Sequence variants of a minibinder against a Sphingopyxis DUF3892 domain-containing protein

The binder covers a surface of the Sphingopyxis DUF3892 domain-containing protein that is built mostly from loops, with contributions from strand and helix. Aromatic and aliphatic side chains lie there among polar groups, arginines and exposed backbone. The binder is a helical protein of 91 residues that meets this surface with its first and third helices.

Target sequence: MADHEIIAVREAASNGRTHHIAAVKVGESLFLADQIVDWITAGTHRFWVWFQNEKVDVVAREQGSSRRYYLTIAGGSFPPVALLSLPRF

Starting binder sequence: SLDDDAEFISRHVKYFIEQVRKLLKFNLKEKKRFLRIVKKMKRQQKKLAKKLKKKAGRSKYAAELVDNAEDFAETLQFYIRLIKRKIKKAQ

Co-folded model of the target and the binder:
Amino acid sequence: MADHEIIAVREAASNGRTHHIAAVKVGESLFLADQIVDWITAGTHRFWVWFQNEKVDVVAREQGSSRRYYLTIAGGSFPPVALLSLPRF
Amino acid sequence: SLDDDAEFISRHVKYFIEQVRKLLKFNLKEKKRFLRIVKKMKRQQKKLAKKLKKKAGRSKYAAELVDNAEDFAETLQFYIRLIKRKIKKAQ
């Protein structure tokens, strides 16, 4: 299983109230959040972030009414505060 | 209005993210103050979710806001536990 650090994020650019992750940076590569979700749910890739001086797993969760998957951390929910706290690109 | 409620949630999310970015640098008193604020925010989000549920059956947008407020309250609870642990280690 490939194991990757996400080092930066781009917030979804709607009305400024979405608070979801649109894209992530892994090394020098940029990926859409949907691609990361696909890799996580396929079980082929593992993603983590530094948060509060600890390595924390990134997971995909489904938000109830929208039935869309979004990225957050293990044990976290919406909004994905730990990811939104990373550097922006 | 629903737009006012959406803005209320968003303002608190933005404030909370800003504070979390600084959390490692908070001293003990700042952590305790932040803990009180986060507990209040959680109560406010739960109250808003209850209010919005009355509208959710008639509006897809209202249902989305219920999810956002309830999930944010859950996230705030996660951080309440995290901040409490940091306070305990600092004492």

In the starting complex, helix 1 runs from target R17 and H19, across P79 and V81, to Q52. Helix 3 runs from target S65 and Q63, across F78, to F51 and Q52. All structures and outcomes here are computational predictions, and none has been confirmed by experiment. Mutations always refer to the binder. Each design is made from and compared with the incumbent, the best design up to that point, which is initially the starting sequence.

1. I17Y+D67S is predicted to weaken binding. In helix 1, I17 rests against target V81 and L84; tyrosine keeps the L84 contact and hydrogen-bonds to target E11, but leaves V81. In helix 3, the shorter S67 gives up the hydrogen bonds that aspartate makes to target S65. Either loss could be responsible, and neither mutation is kept.

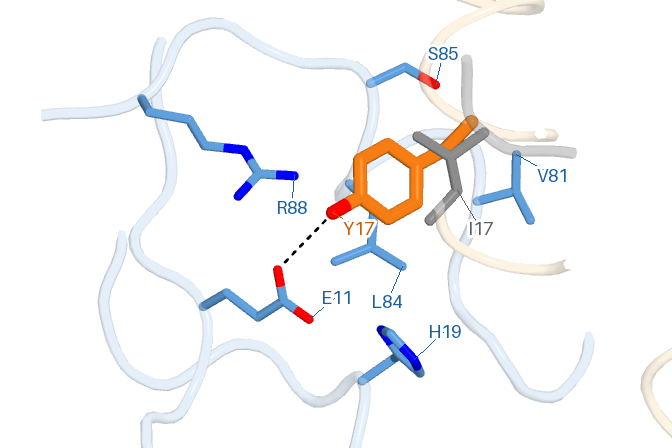
Close-up of I17Y, with the old side chain in gray, the new one in orange and target residues, including E11, V81 and L84, in blue. Only one of the repeated predictions is pictured each time, with dashes for its possible hydrogen bonds; the text counts only contacts that most of the models share.

2. D3N+K14T+E64Q leaves predicted binding about the same. N3 replaces a salt bridge to target R17 with a hydrogen bond. T14 loses the lysine's bond to the backbone of target G16 and only grazes H19, while position 64 remains marginal to target S65. These polar contacts appear to have some slack. The incumbent stays.

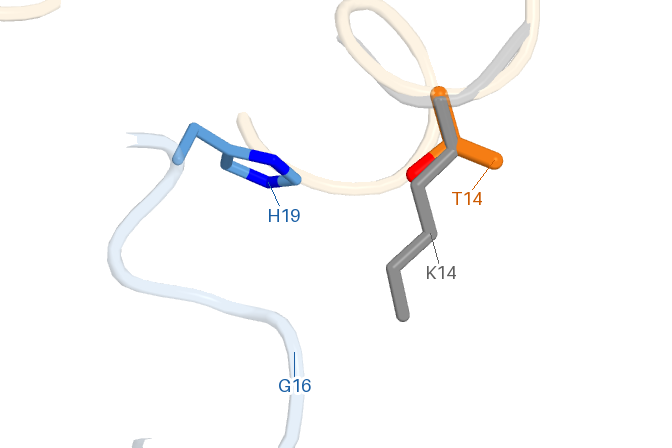
K14T beside target G16 and H19.

3. L24K+T75I is computed to be strongly unfavorable. In the incumbent, L24 lies against target Q52 and N53, and T75 in helix 3 hydrogen-bonds to the backbone of target F78. Isoleucine has no hydroxyl to offer that backbone, which is one possible cause. The variant has no reliable docked arrangement from which to read new contacts, and it is discarded.

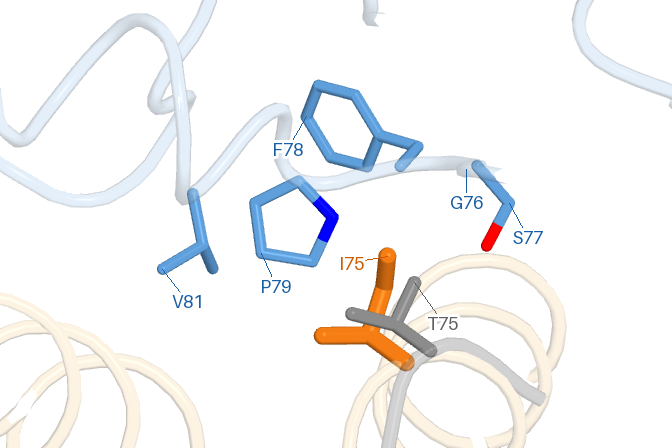
T75I near target S77, F78, P79 and V81.

4. With K14T+T75F, the modelled interface deteriorates sharply, and again the binder cannot be placed with confidence. Because K14T is tolerated among the mutations of design 2, suspicion falls on position 75. Both replacements there exchange a small hydrogen-bonding side chain for a larger nonpolar one, which may crowd the target loop, although neither is tested alone. The incumbent is unchanged.

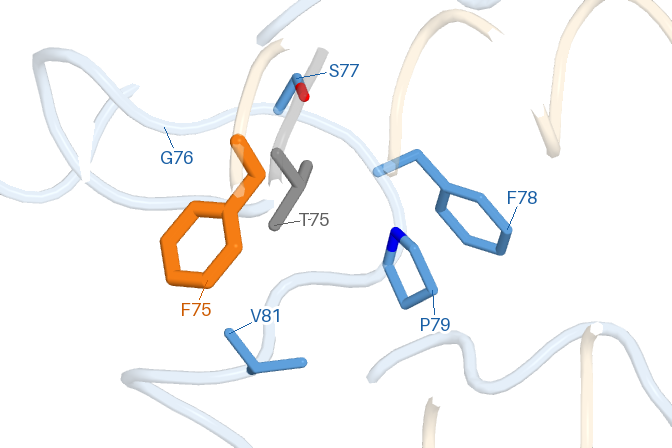
T75F beside the target segment from G76 to P79.

5. F16H+D71A+F72I is expected to hurt binding severely. In the incumbent, F16 touches target V81, D71 engages target Q63 and F78, and F72 lies on target P79 while sharing a backbone hydrogen bond with target F78. No dependable complex emerges for the variant. Removing so much nonpolar surface may be to blame, but the mutations cannot be separated and all are dropped.

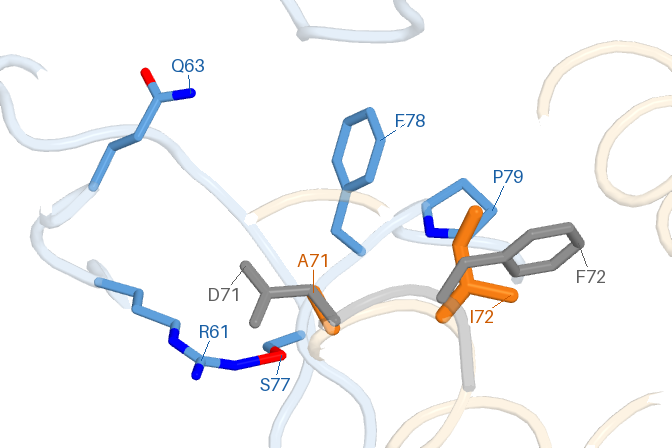
D71A+F72I with target Q63, F78 and P79.

6. I17V+L24A is predicted to be harmless, with no clear gain. V17 keeps hold of target V81 and touches P79 in place of L84, so a smaller branched side chain seems to suit this nonpolar patch. A24 no longer reaches target Q52 or N53. That contact may be dispensable, or offset by gains such as a salt bridge from binder E64 to target R68. Neither mutation is retained.

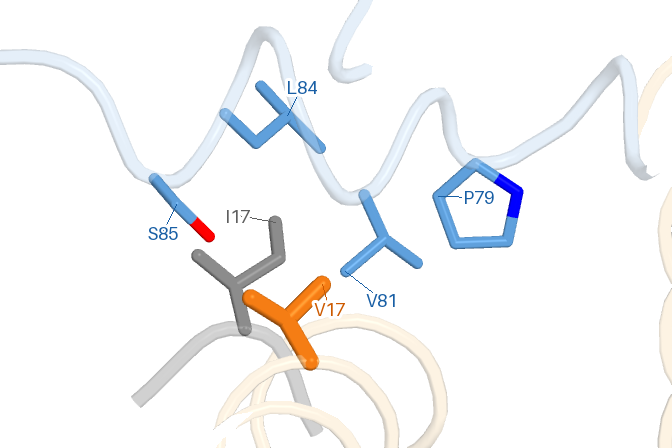
I17V among target P79, V81, L84 and S85.

7. S10D+K31L is predicted to strengthen binding. Like serine, D10 lies against target R17 and hydrogen-bonds to H19, and position 31 in helix 2 has no lasting target contact before or after. Farther away, binder Y79 gains a bond to the backbone of target A82 and binder L82 meets target F51, while some helix 1 contacts lapse. The local contacts do not explain the gain. This design becomes the incumbent.

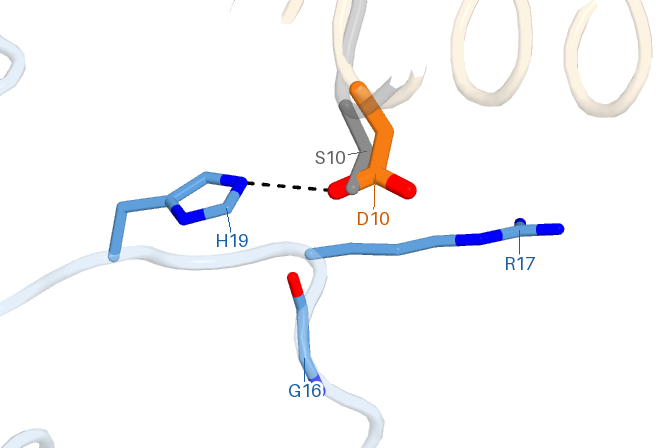
S10D next to target G16, R17 and H19.

8. D10H+A63L is computed to be neutral. H10 preserves the contacts with target R17 and H19 and adds a hydrogen bond to the backbone of G16, while position 63 only brushes target S65 with either side chain. A negative charge at position 10 thus appears unnecessary, despite the neighboring arginine. The incumbent remains design 7.

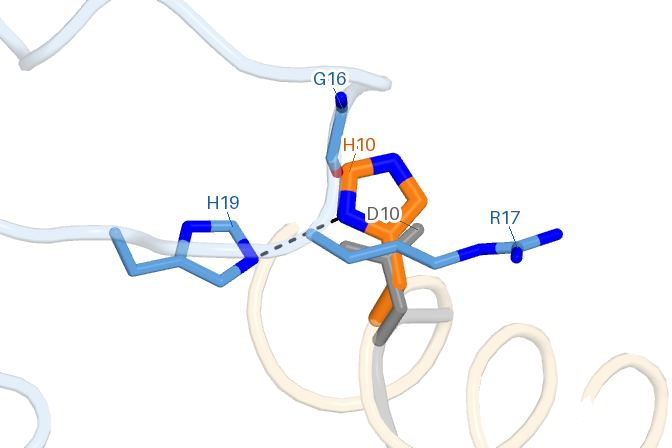
D10H with target G16, R17 and H19.

9. V13M+R21Q makes little difference to predicted binding. M13 adds target F78 to the valine's contacts with H19 and P79. Q21 keeps the arginine's bond to the backbone of target L84 and its contact with S85, while removing a positive charge near target R88. These apparent advantages come with losses, including binder I17 leaving target V81, and the pair is not carried forward.

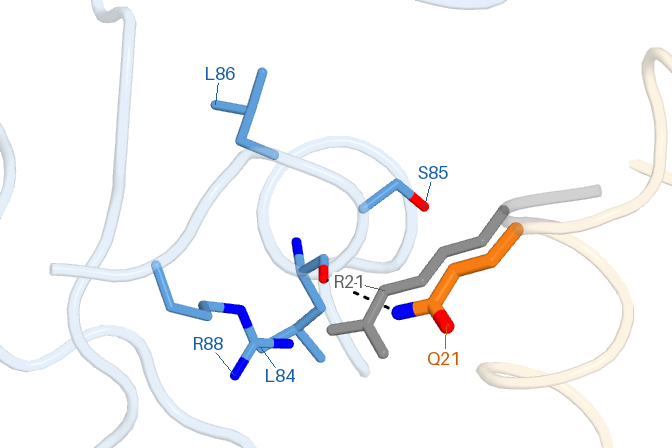
R21Q near target L84, S85 and R88.

10. K14Y+D71S+Y79N is predicted to be harmful. Y14 lies on target H19 as lysine does, and S71 still touches target F78 but loses the bond to Q63. N79 gives up the tyrosine's packing against target F51 and V81, along with its bond to the A82 backbone. A small polar residue may suit that nonpolar patch poorly, though its effect is not isolated. The incumbent holds.

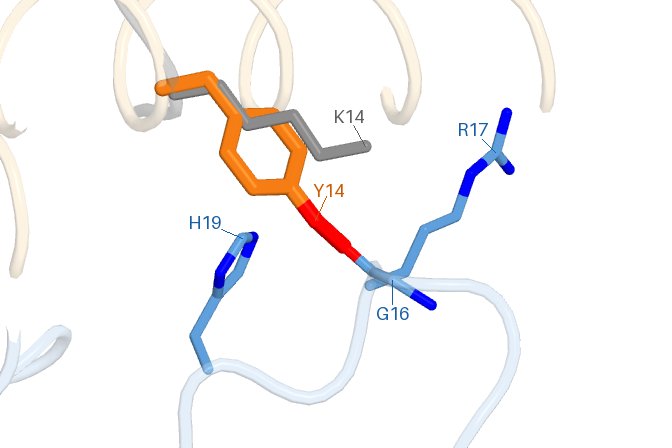
K14Y alongside target G16, R17 and H19.

11. With D10P+Y61F, the modelled interface neither improves nor deteriorates. Proline forfeits the hydrogen bond to target H19 and instead sits against G16 and R17, while F61 comes closer to target R17 than the tyrosine does. Either the added packing compensates or the lost bond contributes little. Both mutations are set aside.

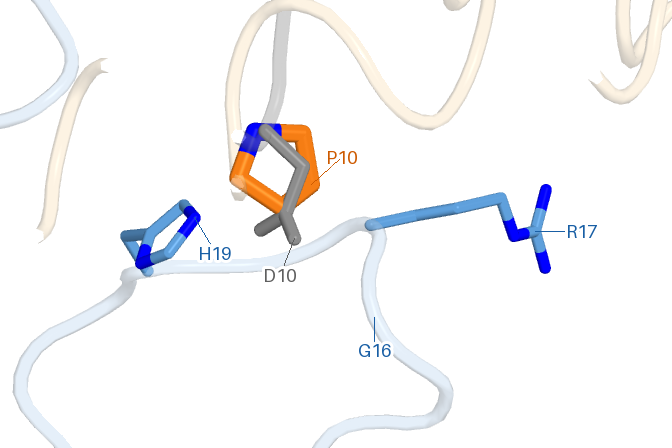
D10P beside target G16, R17 and H19.

12. D71Y+F72L is expected to hurt binding. Y71 stays on target F78 but hydrogen-bonds to the backbone of G64 instead of Q63, and binder N68 also loses its bond to target Q63. L72 only skims target F78 and P79, without the earlier backbone bond. Helix 3 appears to sit less well on these loops, through either mutation or both, so design 7 remains the incumbent.

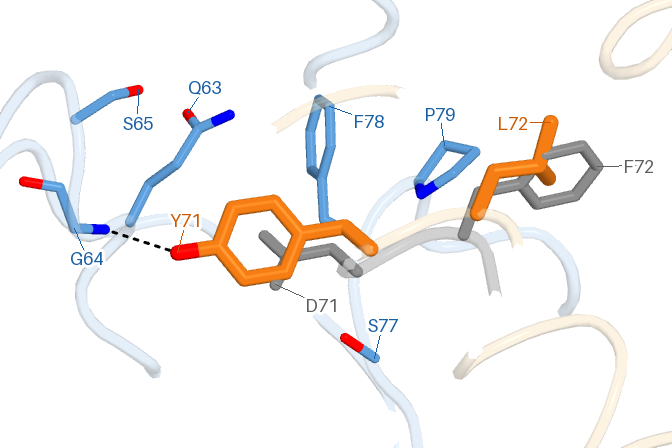
D71Y+F72L among target Q63, G64, F78 and P79.

13. V13L+L23A is predicted to weaken binding greatly. L13 retains the valine's partners, target H19 and P79, whereas A23 largely withdraws from target Q52. Binder D10, K14 and L82 lose packing against target R17, H19 and F51, respectively. These scattered losses may reflect a shift of the binder, but they do not readily explain so large a drop. The pair is rejected.

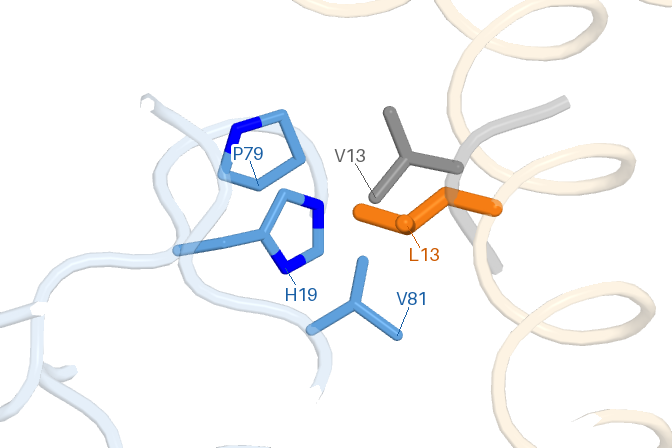
V13L with target H19, P79 and V81.

14. F16M+Y79M is computed to be favorable. M16 maintains the contact with target V81, and binder V20 gains contacts with target F51 and S85. M79, however, scarcely reaches target F51 and loses the tyrosine's contacts with V81 and A82. Flexible methionines might let the helices settle differently, but the contacts give no clear reason for the gain. Both mutations enter the new incumbent.

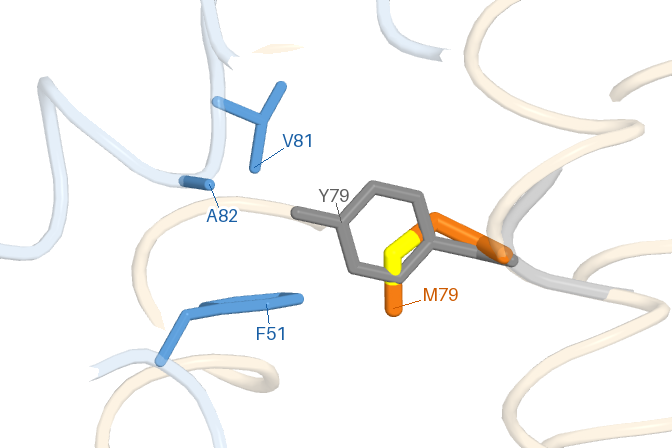
Y79M near target F51, V81 and A82.

15. With F72S+K86R, the modelled interface deteriorates. S72 preserves the backbone bond to target F78 but has no ring to lay on P79. R86 loses the lysine's hydrogen bond to target Q52 and most of its contact there. The result agrees with designs 5 and 12 in suggesting a need for phenylalanine at position 72, though K86R may contribute. Neither is kept.

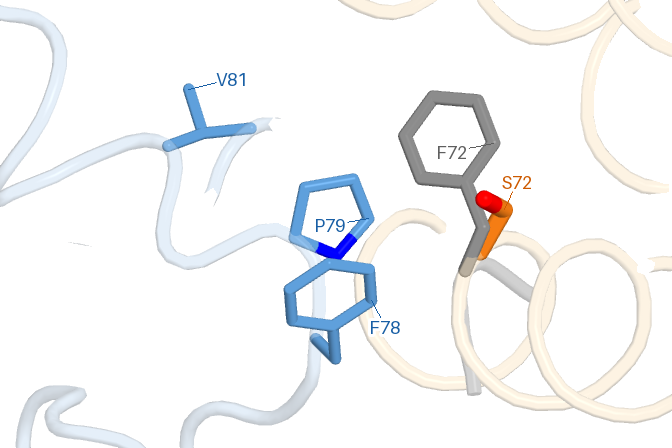
F72S beside target F78, P79 and V81.

16. R21K+L23F is computed to be unfavorable. K21 still touches target S85 but loses the bond to the L84 backbone, which glutamine preserves in design 9. F23 remains against target Q52, while binder K86 loses its packing there and binder F78 leaves target F51. The missing bond and the bulkier ring are both plausible causes. The incumbent remains design 14.

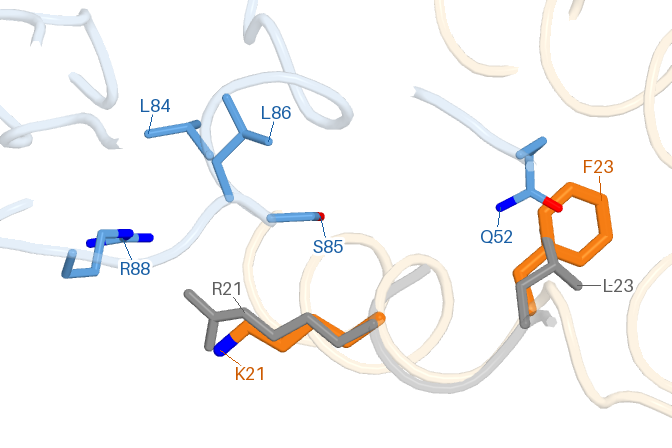
R21K+L23F with target Q52, L84, S85 and R88.

17. D10S+I17V+M79Y is expected to help binding. S10 bonds to the backbone of target G16 in place of the aspartate's contacts with R17 and H19. V17 adds target V81 to its packing against L84 and S85, and Y79 recovers target F51, V81 and the bond to the A82 backbone. Fuller coverage around target V81 may explain the gain, though no mutation can be credited alone. This design becomes the incumbent.

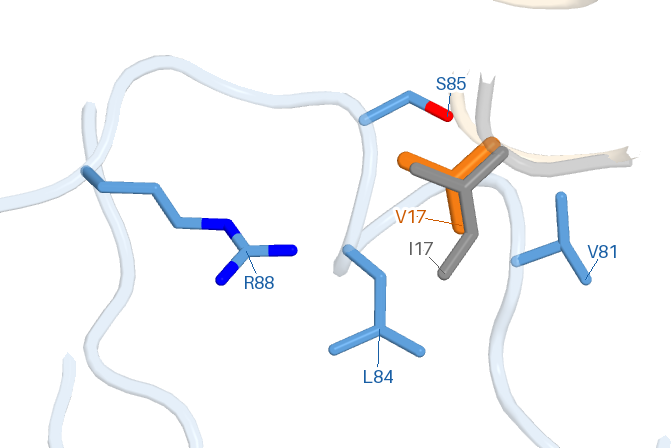
I17V next to target V81, L84 and S85.

18. D71G+A73V is predicted to be harmless. Glycine gives up the aspartate's contacts with target Q63 and F78 but forms a backbone hydrogen bond to S77. Position 73 makes no persistent target contact in either form. The D71 side chain therefore seems dispensable here, which hints that the accompanying mutations matter more in designs 5, 10 and 12. The incumbent stays.

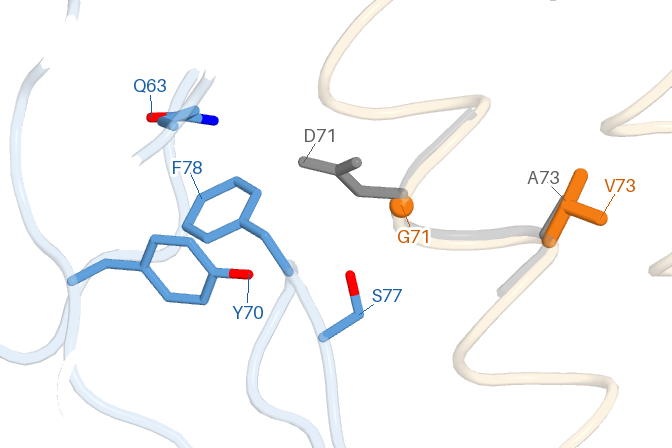
D71G+A73V near target Q63, S77 and F78.

19. E7F+Y61V+E64Y leaves predicted binding essentially unchanged. F7 loses the glutamate's salt bridge to target R17, and V61 gives up a marginal contact with the same arginine. Y64, where glutamate only grazes target S65, hydrogen-bonds to the backbone of target R17. This edge of the interface appears to accept alternative contacts, and the mutations are not adopted.

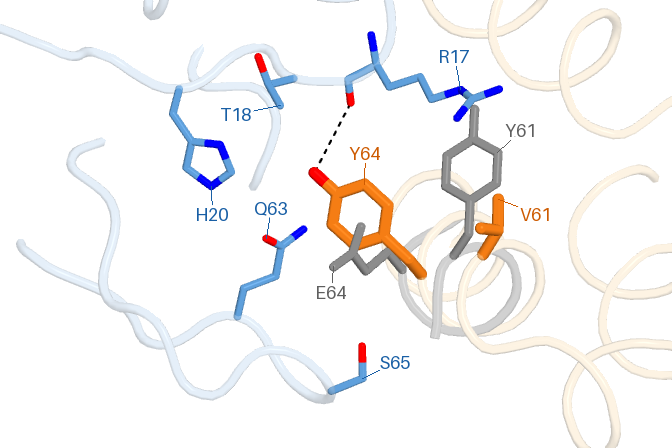
Y61V+E64Y with target R17, Q63 and S65.

The best design overall is design 17, which is predicted to bind far more strongly than the start and has a confidently modelled interface. Because positions 10 and 79 return to their starting residues, its net mutations are F16M+I17V+K31L.

Final binder sequence: SLDDDAEFISRHVKYMVEQVRKLLKFNLKELKRFLRIVKKMKRQQKKLAKKLKKKAGRSKYAAELVDNAEDFAETLQFYIRLIKRKIKKAQ

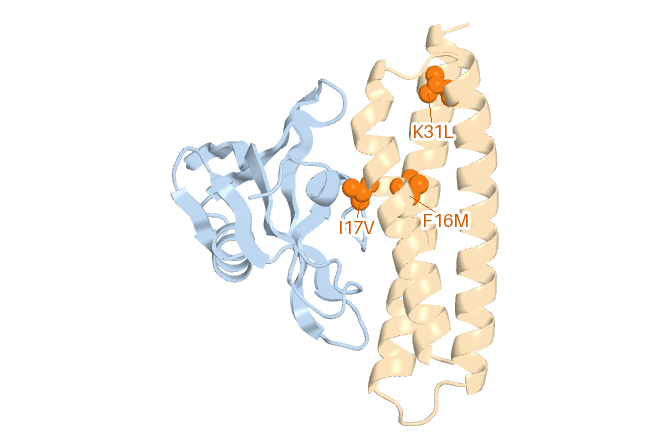
The whole final complex, with the target in pale blue, the binder in pale orange and side chains that differ from the start as orange spheres.

The predictions favor a binder that covers target F51, P79, V81 and L84 with nonpolar side chains and hydrogen-bonds to the nearby backbone. On helix 3, this means a phenylalanine at 72 against target P79 and a small hydroxyl-bearing threonine at 75 for the backbone of target F78. Binder F78, Y79 and L82 gather on target F51, with Y79 also bonding to the backbone of target A82; methionine is workable at 79. On helix 1, the favored set is aliphatic: V13, M16, V17 and V20 over the nonpolar patch, and L23 against target Q52. Position 21 accepts arginine or glutamine, both of which bond to the backbone of target L84, and binder K86 supplies a hydrogen bond to target Q52.

The predictions are more permissive at binder positions 3, 7, 10, 14, 61, 63 and 64, where neither a particular charge nor an extra contact brings a dependable gain, and position 71 can do without its side chain. They most strongly disfavor designs with larger nonpolar residues at 75, with V13L+L23A, or with F16H+D71A+F72I. The other designs that replace F72 also fare worse, as do those containing Y79N, I17Y+D67S or R21K+L23F. Since every design changes several residues at once, these preferences for individual positions remain inferences.